# Side-chain swaps in a nanobody against a TfoX N-terminal domain-containing protein

Target, a TfoX N-terminal domain-containing protein from Pseudomonadota: MTKLTGQGRALAEHYAGELSGWAPITTRPLFGAVALYRDGLVFAMVWKGSLYFKVDNASQADYVAAGSHALGYGNDHALKSYWEVPVDVIEDSERVLEWAQRAWSAALKAAKD

Starting nanobody (VHH): EVQLVESGGGLVKPGGSLRLSCAASGFTFNIIWQAWFRQAPGKEREFVSKITSGDIILYADSVKGRFTISRDNAKNSLYLQMNSLRAEDTAVYYCARADLPGKRLEKIWGQGTLVTVSS

This is the structural model for those sequences.
């Protein structure tokens, strides 16, 4: 249990570091997950060893095609808009940045609503 | 130094089954995810399945319902049970793992094991 909590924070810091050339990214624990913020908006989460990005109608098809799924066990509408980033995207720093930018766009759209 | 060694590949007829194993050697520390990838002749390597430290499991659509990933932490081993095999499953299968010993992920790849599905 303690290893998973510390692991989640360390993993979120890893991804924040990977994205730091794009924007300042901060992290904050959130009930067993760790949320990633840009400009005060959540666009990503780390949960149980996986990275999840915010998804909108424009980006969801790519996640479905990769065999991804929405985050966890809530029926909370906010959680249903976070989908697991495919491993082959995470392996490629250029691709993870591209997908993070789409997640940021999705977060901005959601914030205007 | 961590090394991953795949085994269990071979020749099997369509509709058959095969179980792949991936044994890790060396010191095991703070594993984030373990995964199977495959590369067919003339194609790019593609994702097959993943299991995370938090037991989140993911399958590529092409293998869902036919393949099952599992692990045995006591034996430092990862498995892929492959059922209802098809000719298009023919590939070299690679075991992969991401560790987080500090603040940066370290990715480790095996050498691969060949699976041939043919009549």
């Amino acid at each position: 249990m303690t290893k998973l909590t510390g692991q989640g924070r360390a993993l979120a810091e890893h991804y924040a570091g990977e994205l730091s050339g794009w924007a300042p990214i901060t992290t904050r624990p959130l009930f067993g997950a760790v949320a990633l913020y840009r400009d005060g908006l959540v666009f990503a989460m780390v949960w149980k060893g996986s990275l999840y990005f915010k998804v909108d109608n424009a980006s969801q098809a790519d996640y479905v095609a990769a065999g991804s799924h929405a985050l966890g066990y809530g029926n909370d509408h906010a959680l249903k808009s976070y989908w697991e980033v495919p491993v082959d995207v995470i392996e490629d720093s250029e691709r993870v940045l591209e997908w993070a930018q789409r997640a940021w766009s999705a977060a901005l759209k959601a914030a205007k609503d | 130094e961590v090394q991953l060694v795949e085994s269990g590949g071979g020749l099997v007829k369509p509709g058959g089954s095969l179980r792949l194993s991936c044994a890790a050697s060396g010191f095991t520390f703070n594993i984030i995810w373990q995964a199977w990838f495959r590369q067919a002749p003339g194609k790019e390597r593609e994702f097959v399945s993943k299991i995370t430290s938090g037991d989140i499991i993911l399958y590529a659509d092409s293998v869902k319902g036919r393949f099952t990933i599992s692990r045995d932490n006591a034996k430092n081993s990862l498995y892929l049970q492959m059922n209802s095999l098809r000719a298009e499953d023919t590939a070299v299968y690679y075991c992969a793992r991401a560790d987080l010993p500090g603040k940066r992920l370290e990715k480790i790849w095996g050498q691969g094991t060949l699976v041939t599905v043919s009549s």

The site on the target has three parts. A helix presents Gln7, Ala10, Leu11 and His14. A turn between strands exposes Lys48 and Gly49, flanked by Trp47 and Ser50. A third patch combines hydrophobic Val87 with acidic Glu84 and Glu91, near the loop that carries Gly67 and Ser68.

The nanobody's first binding loop, CDR1, meets target Gln7 and Leu11, while CDR2 lies along the turn and CDR3 reaches target His14 and Glu91. Binder Trp33, Phe37 and Phe47 gather around target Val87. Numbering runs sequentially along each chain and follows no antibody scheme.

All structures and outcomes here come from computation, and none from a laboratory measurement. Each step alters the best design so far, called the reference, and is judged against it.

## Step 1: K50A/L105F

With K50A in CDR2 and L105F in CDR3, computed binding goes down sharply. In the reference, binder Lys50 forms a salt bridge with target Glu84, hydrogen-bonds to Ser50 and rests against Val87. Binder Leu105 touches target Leu11 and His14.

Alanine cannot make those polar contacts, and phenylalanine may crowd the helix. The variant has no reliable modelled pose, and either swap could be responsible. Both are dropped.

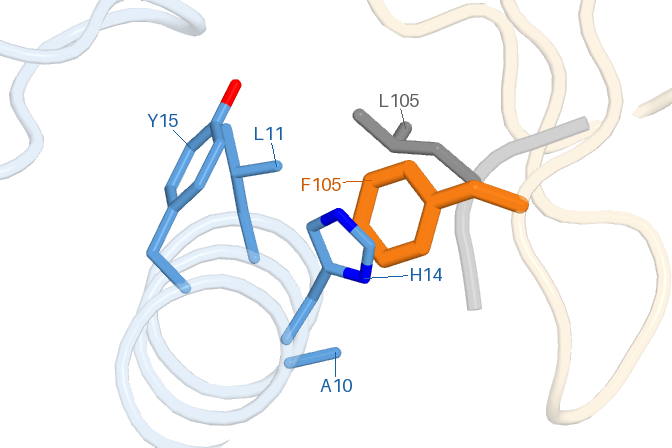
L105F laid onto the earlier design's pose, with the old side chain gray, the new one orange, and target Ala10, Leu11, His14 and Tyr15 blue. Dashes in these pictures mark polar contacts in a single prediction; a bond that most other predictions lack is treated as absent in the text.

## Step 2: K103P

The CDR3 swap K103P is predicted to diminish binding greatly. Binder Lys103 only grazes target His14, so lost contacts do not explain the result. Proline restricts the backbone and may distort the loop. Lysine stays.

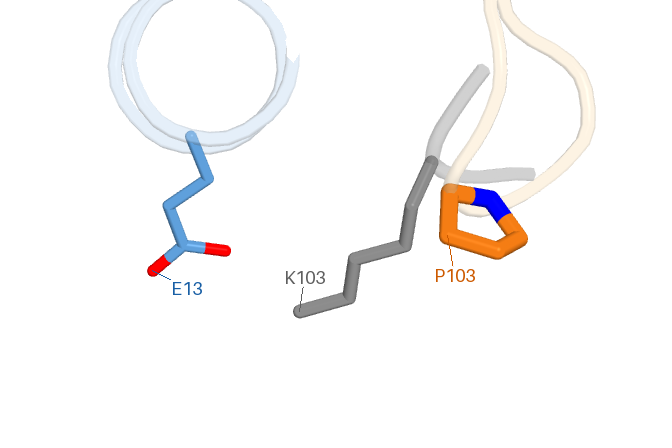
K103P shown with target Glu13.

## Step 3: I56F

Computed binding falls steeply with I56F in CDR2. Binder Ile56 lies against target Trp47 and Lys48, whereas the variant cannot be placed with confidence. Both side chains are hydrophobic, which suggests that the trouble is the ring's size or shape. The reference is unchanged.

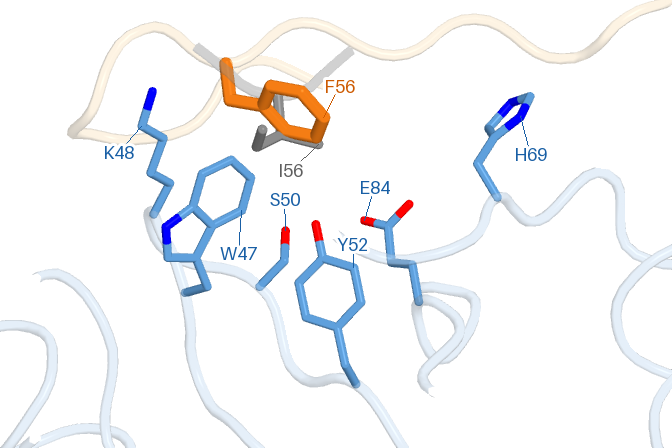
I56F among target Trp47, Lys48, Ser50, Tyr52, His69 and Glu84.

## Step 4: I32V

I32V in CDR1 is predicted to boost binding, and the variant becomes the reference. Binder Val32 touches target Gln7, Leu11 and Gly49, just as isoleucine does, while elsewhere binder Lys107 gains a salt bridge with target Glu91. Valine keeps the branched, nonpolar shape with one carbon fewer, perhaps letting the whole nanobody settle more favorably.

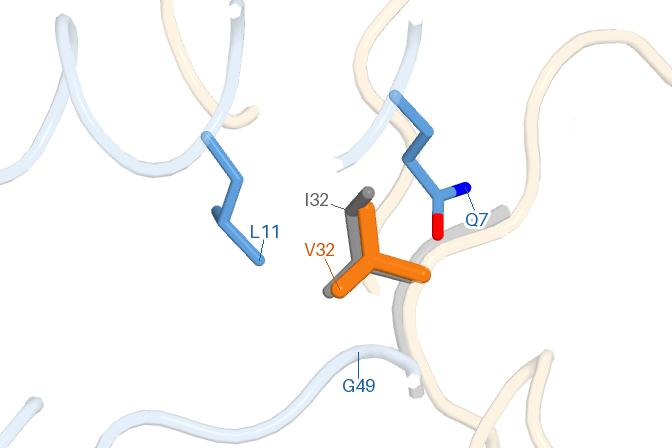
I32V beside target Gln7, Leu11 and Gly49.

## Step 5: S53I

After the CDR2 swap S53I, computed binding goes down. Binder Ser53 hydrogen-bonds to target Gln7. The variant's pose is uncertain, but isoleucine has no hydroxyl and would probably press nonpolar bulk against a polar amide. Serine is retained.

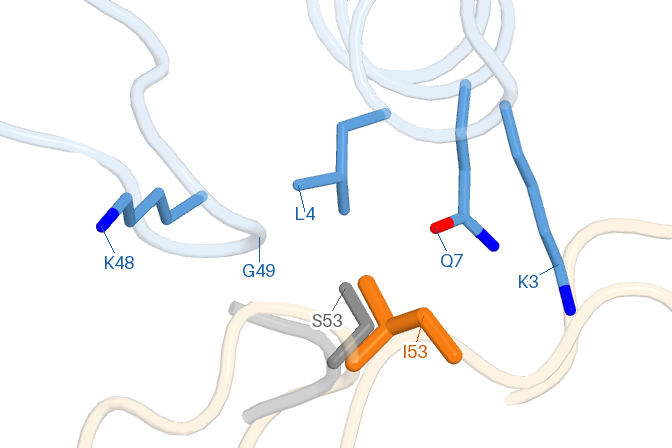
S53I with target Lys3, Leu4, Gln7, Lys48 and Gly49.

## Step 6: V32Y/L105T

Together, V32Y and L105T are predicted to diminish binding severely. Binder Val32 sits between the target's helix and turn, and in this reference binder Leu105 meets target His14 through packing and a backbone hydrogen bond. Tyrosine may be too large for the first site and threonine too short for the second. No dependable pose emerges, the effects cannot be separated, and neither swap is kept.

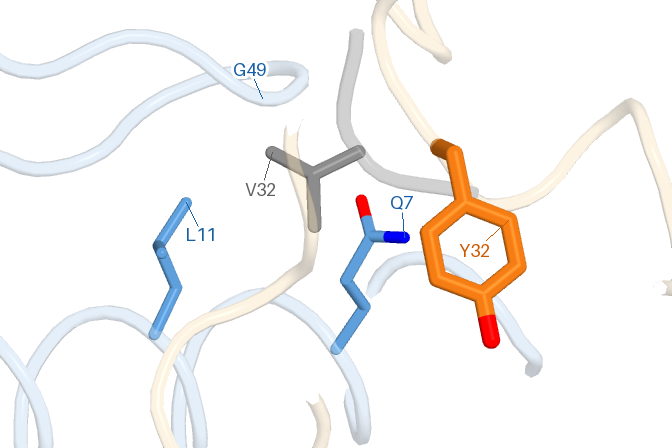
V32Y overlaid on the earlier design's pose, with target Gln7, Leu11 and Gly49.

## Step 7: I31Q/L58G

Pairing I31Q in CDR1 with L58G in CDR2 leaves computed binding about the same. Binder residue 31 bonds to target Gln7 through its backbone, and glutamine preserves that link. Binder Leu58 touches target Ser68, while glycine makes no lasting contact. Neither original side chain appears to contribute much, although opposing effects could cancel. The reference stands.

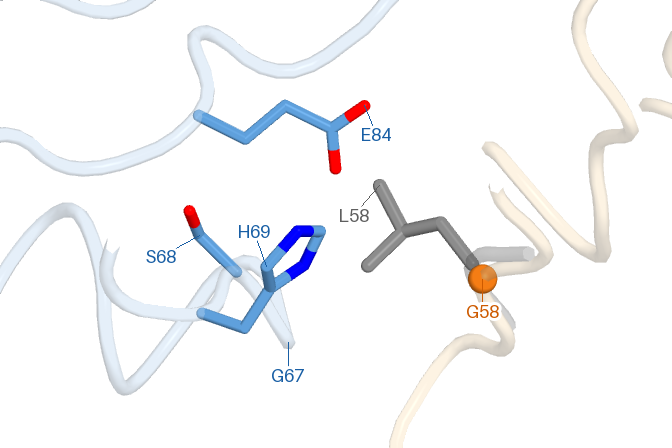
L58G near target Gly67, Ser68, His69 and Glu84.

## Step 8: V32N

V32N sends computed binding far down and is discarded. Binder Val32 nestles against target Gln7, Leu11 and Gly49, but with asparagine the complex is no longer reliably modelled. The two side chains are similar in size, so polarity is the likelier problem: an amide beside leucine would give up water without an obvious replacement partner.

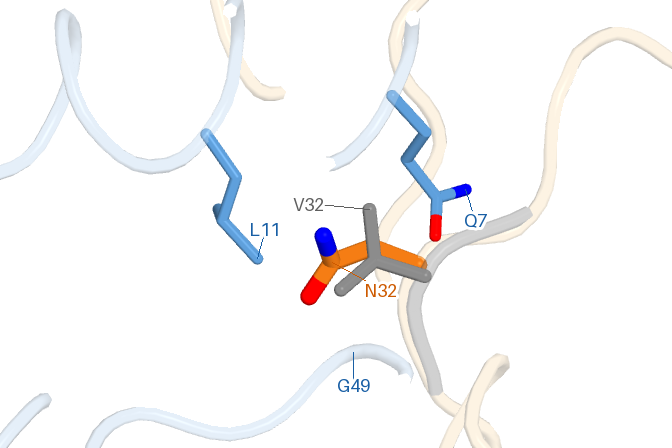
V32N superimposed on the earlier design's pose, with target Gln7, Leu11 and Gly49.

## Step 9: G54A

The CDR2 swap G54A is predicted to diminish binding strongly. Binder Gly54 and target Lys48 share a hydrogen bond between their backbones, and the variant finds no convincing placement. Glycine can adopt backbone angles that strain other residues, which this contact may require. Glycine remains.

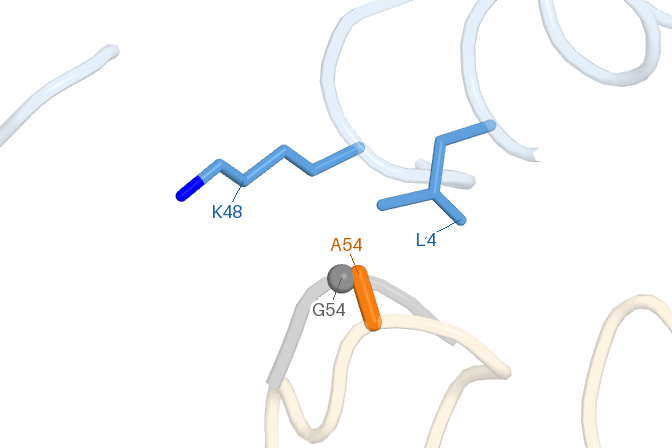
G54A with target Leu4 and Lys48.

## Step 10: L58T

With L58T, computed binding goes up by a large margin, giving a new reference. Where binder Leu58 leans on target Ser68, Thr58 hydrogen-bonds to target Glu84. A short hydroxyl side chain is a natural donor to a carboxylate. Because removing leucine in step 7 makes little difference, the gain probably comes from the new bond more than from reduced bulk.

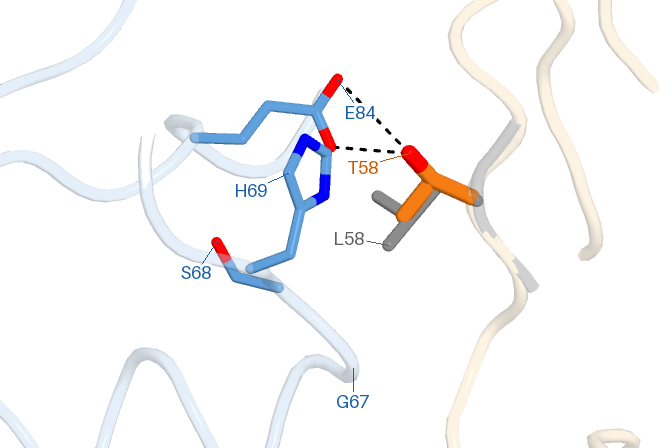
L58T near target Gly67, Ser68, His69 and Glu84.

## Step 11: W33Y/Y59G

W33Y in CDR1 and Y59G in CDR2 are jointly predicted to boost binding, and both pass into the reference. Binder Tyr33 keeps tryptophan's contact with target Val87 and adds a hydrogen bond to target Glu91. A ring tipped with a hydroxyl suits a nonpolar spot bordered by an acid.

Binder residue 59 only brushes target Gly67 before and after, but framework Lys64 of the binder gains a hydrogen bond to that glycine's backbone. Either new bond could matter, so neither swap earns the credit alone.

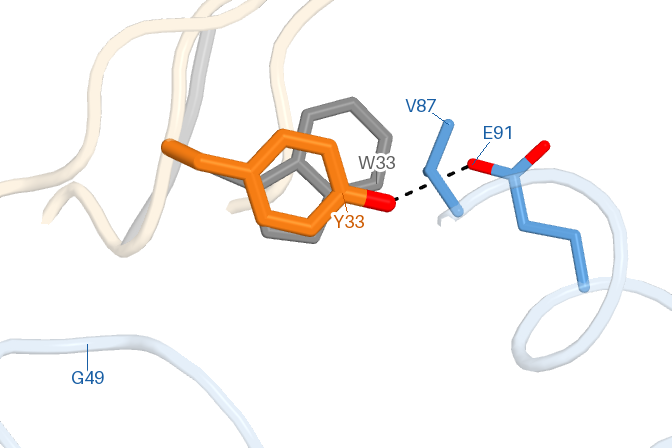
W33Y with target Gly49, Val87 and Glu91.

## Step 12: N30L/K107D

Computed binding drops heavily when N30L in CDR1 joins K107D in CDR3. Binder Asn30 hydrogen-bonds to target Gln7, and binder Lys107 forms a salt bridge with target Glu91. Leucine's side chain cannot hydrogen-bond, and aspartate would set one negative charge against another. Repulsion is plausible, but the pose is unresolved and neither swap is tested alone. Both are set aside.

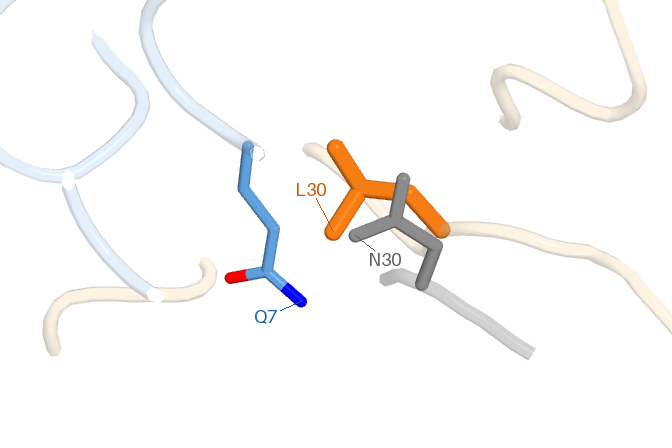
N30L beside target Gln7.

## Step 13: I31T

I31T has no clear effect on computed binding, so the reference keeps isoleucine. Binder Thr31 makes the same backbone hydrogen bond to target Gln7. As with glutamine in step 7, this main-chain contact seems indifferent to the attached side chain.

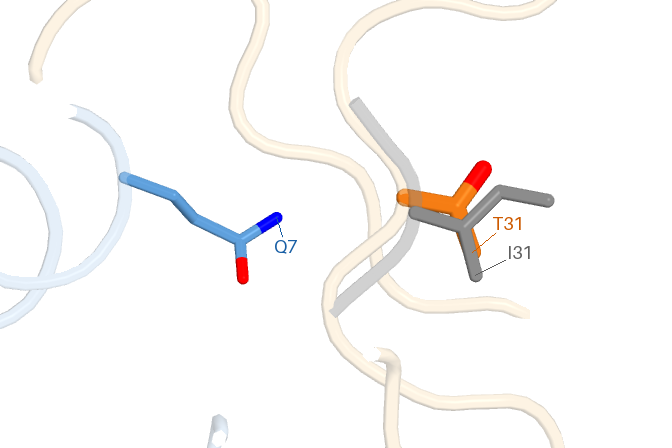
I31T beside target Gln7.

## Step 14: L105E

L105E is predicted to diminish binding and is not adopted. Binder Glu105 retains leucine's packing and backbone hydrogen bond with target His14 but loses contact with target Leu11. Binder Val32 also ceases to touch target Gln7. A charged side chain probably makes a poor cover for the hydrophobic part of this helix.

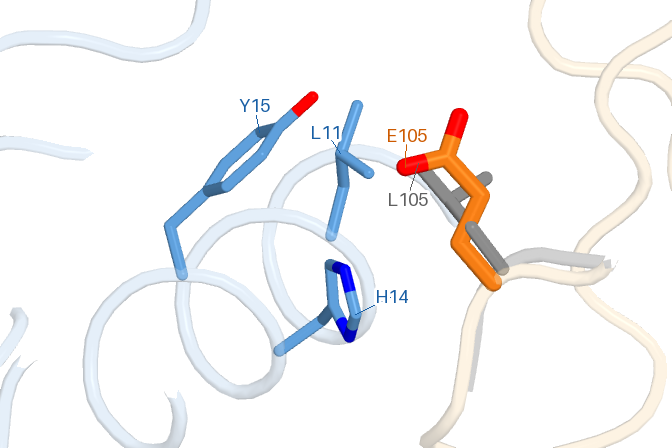
L105E with target Leu11, His14 and Tyr15.

## Step 15: G54A

When G54A is applied to the present reference, computed binding again goes down sharply. This time the contacts can be read: binder Ala54 touches target Lys48, but glycine's backbone hydrogen bond is gone. That supports the inference that even a methyl group upsets the local geometry. The swap is rejected.

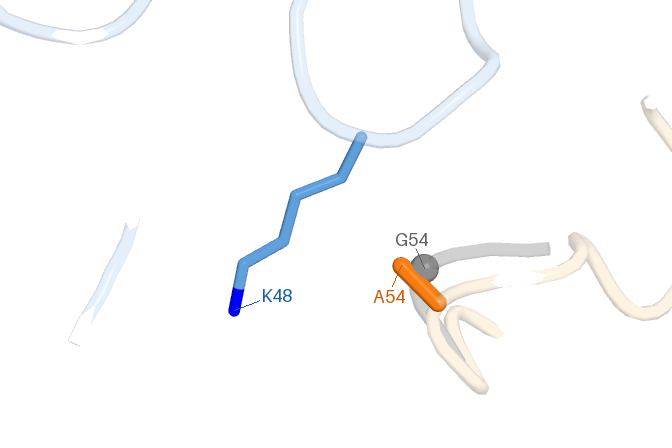
G54A beside target Lys48.

## Step 16: Y33N/L105N

The double swap Y33N/L105N is predicted to diminish binding greatly. Binder Tyr33 spans target Val87 and Glu91, while binder Leu105 covers target Leu11 and His14. Short, polar asparagine would probably sacrifice nonpolar packing at both places, though there is no trustworthy pose and the blame cannot be divided. The reference holds.

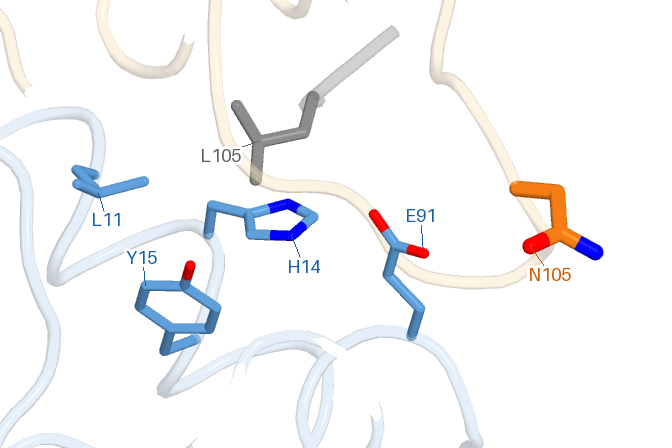
L105N placed on the earlier design's pose, with target Leu11, His14, Tyr15 and Glu91.

## Step 17: N30S

Computed binding stays roughly level with N30S. Binder Ser30 hydrogen-bonds to target Gln7 as Asn30 does, so either small polar residue appears to serve. Asparagine is carried forward.

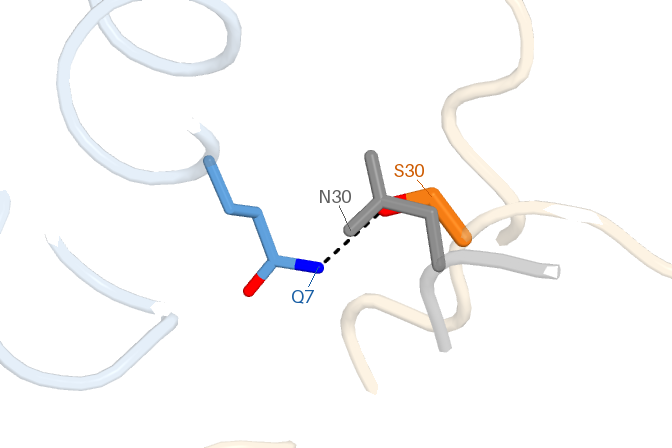
N30S beside target Gln7.

## Step 18: I31F

I31F is predicted to leave binding essentially unchanged, and the reference stays. Binder Phe31 keeps the backbone bond to target Gln7. Elsewhere, target Gln7 loses its hydrogen bond with binder Asn30 and its packing with binder Val32, and binder Thr58 no longer packs against target Glu84. These contacts may be dispensable, or their loss may be offset in a way the contacts do not reveal.

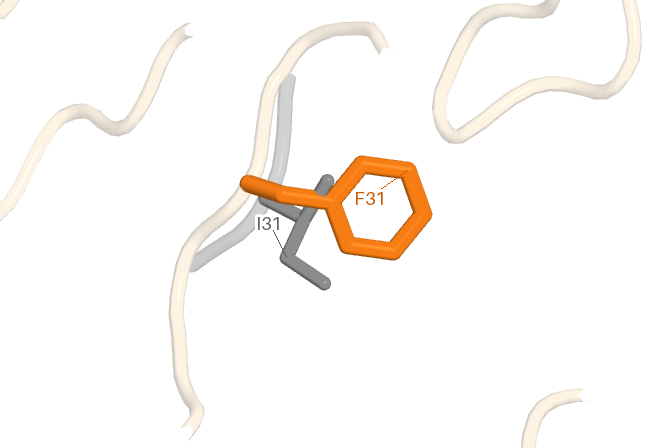
I31F, with no target residue close enough to be drawn.

## The resulting design: I32V/W33Y/L58T/Y59G

The best design overall is the reference set in step 11. Its computed binding is far above that of the starting nanobody, and its interface is modelled with confidence.

Final sequence: EVQLVESGGGLVKPGGSLRLSCAASGFTFNIVYQAWFRQAPGKEREFVSKITSGDIITGADSVKGRFTISRDNAKNSLYLQMNSLRAEDTAVYYCARADLPGKRLEKIWGQGTLVTVSS

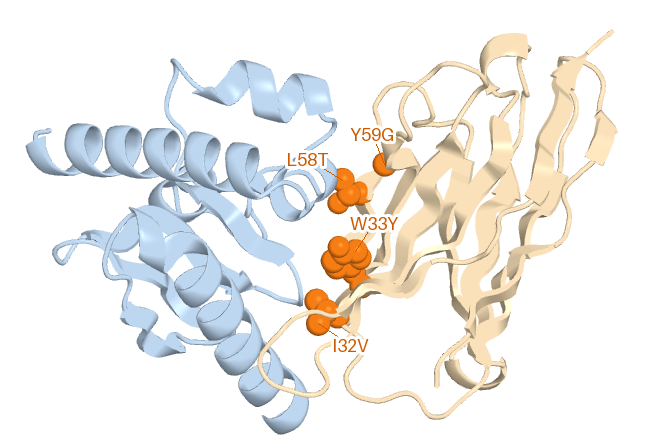
The whole final complex, with the target pale blue, the binder pale orange and the side chains that differ from the start as orange spheres.

## What this target wants from a binder

At the target's acidic patch, the predictions favor nonpolar packing bordered by hydrogen-bond donors and positive charges. Binder Tyr33, Phe37 and Phe47 surround target Val87. Binder Lys50 and Thr58 engage target Glu84, while binder Tyr33 and Lys107 engage target Glu91. Thr58 has the clearest support, since positions 33, 50 and 107 change only in paired swaps and the phenylalanines are never varied.

Along the target helix, the predictions favor small, nonpolar valine at binder position 32 and leucine at 105, both against target Leu11, with serine at binder position 53 to meet target Gln7. At the turn, they favor binder Gly54 for its backbone bond to target Lys48, and binder Ile56 against target Trp47. Binder position 31 tolerates varied side chains, and position 30 accepts serine or asparagine.

The binder swaps to avoid, each predicted to diminish binding on its own, put a polar amide at 32, hydrophobic bulk at 53, even a methyl group at 54, an aromatic ring at 56, proline at 103 or a negative charge at 105.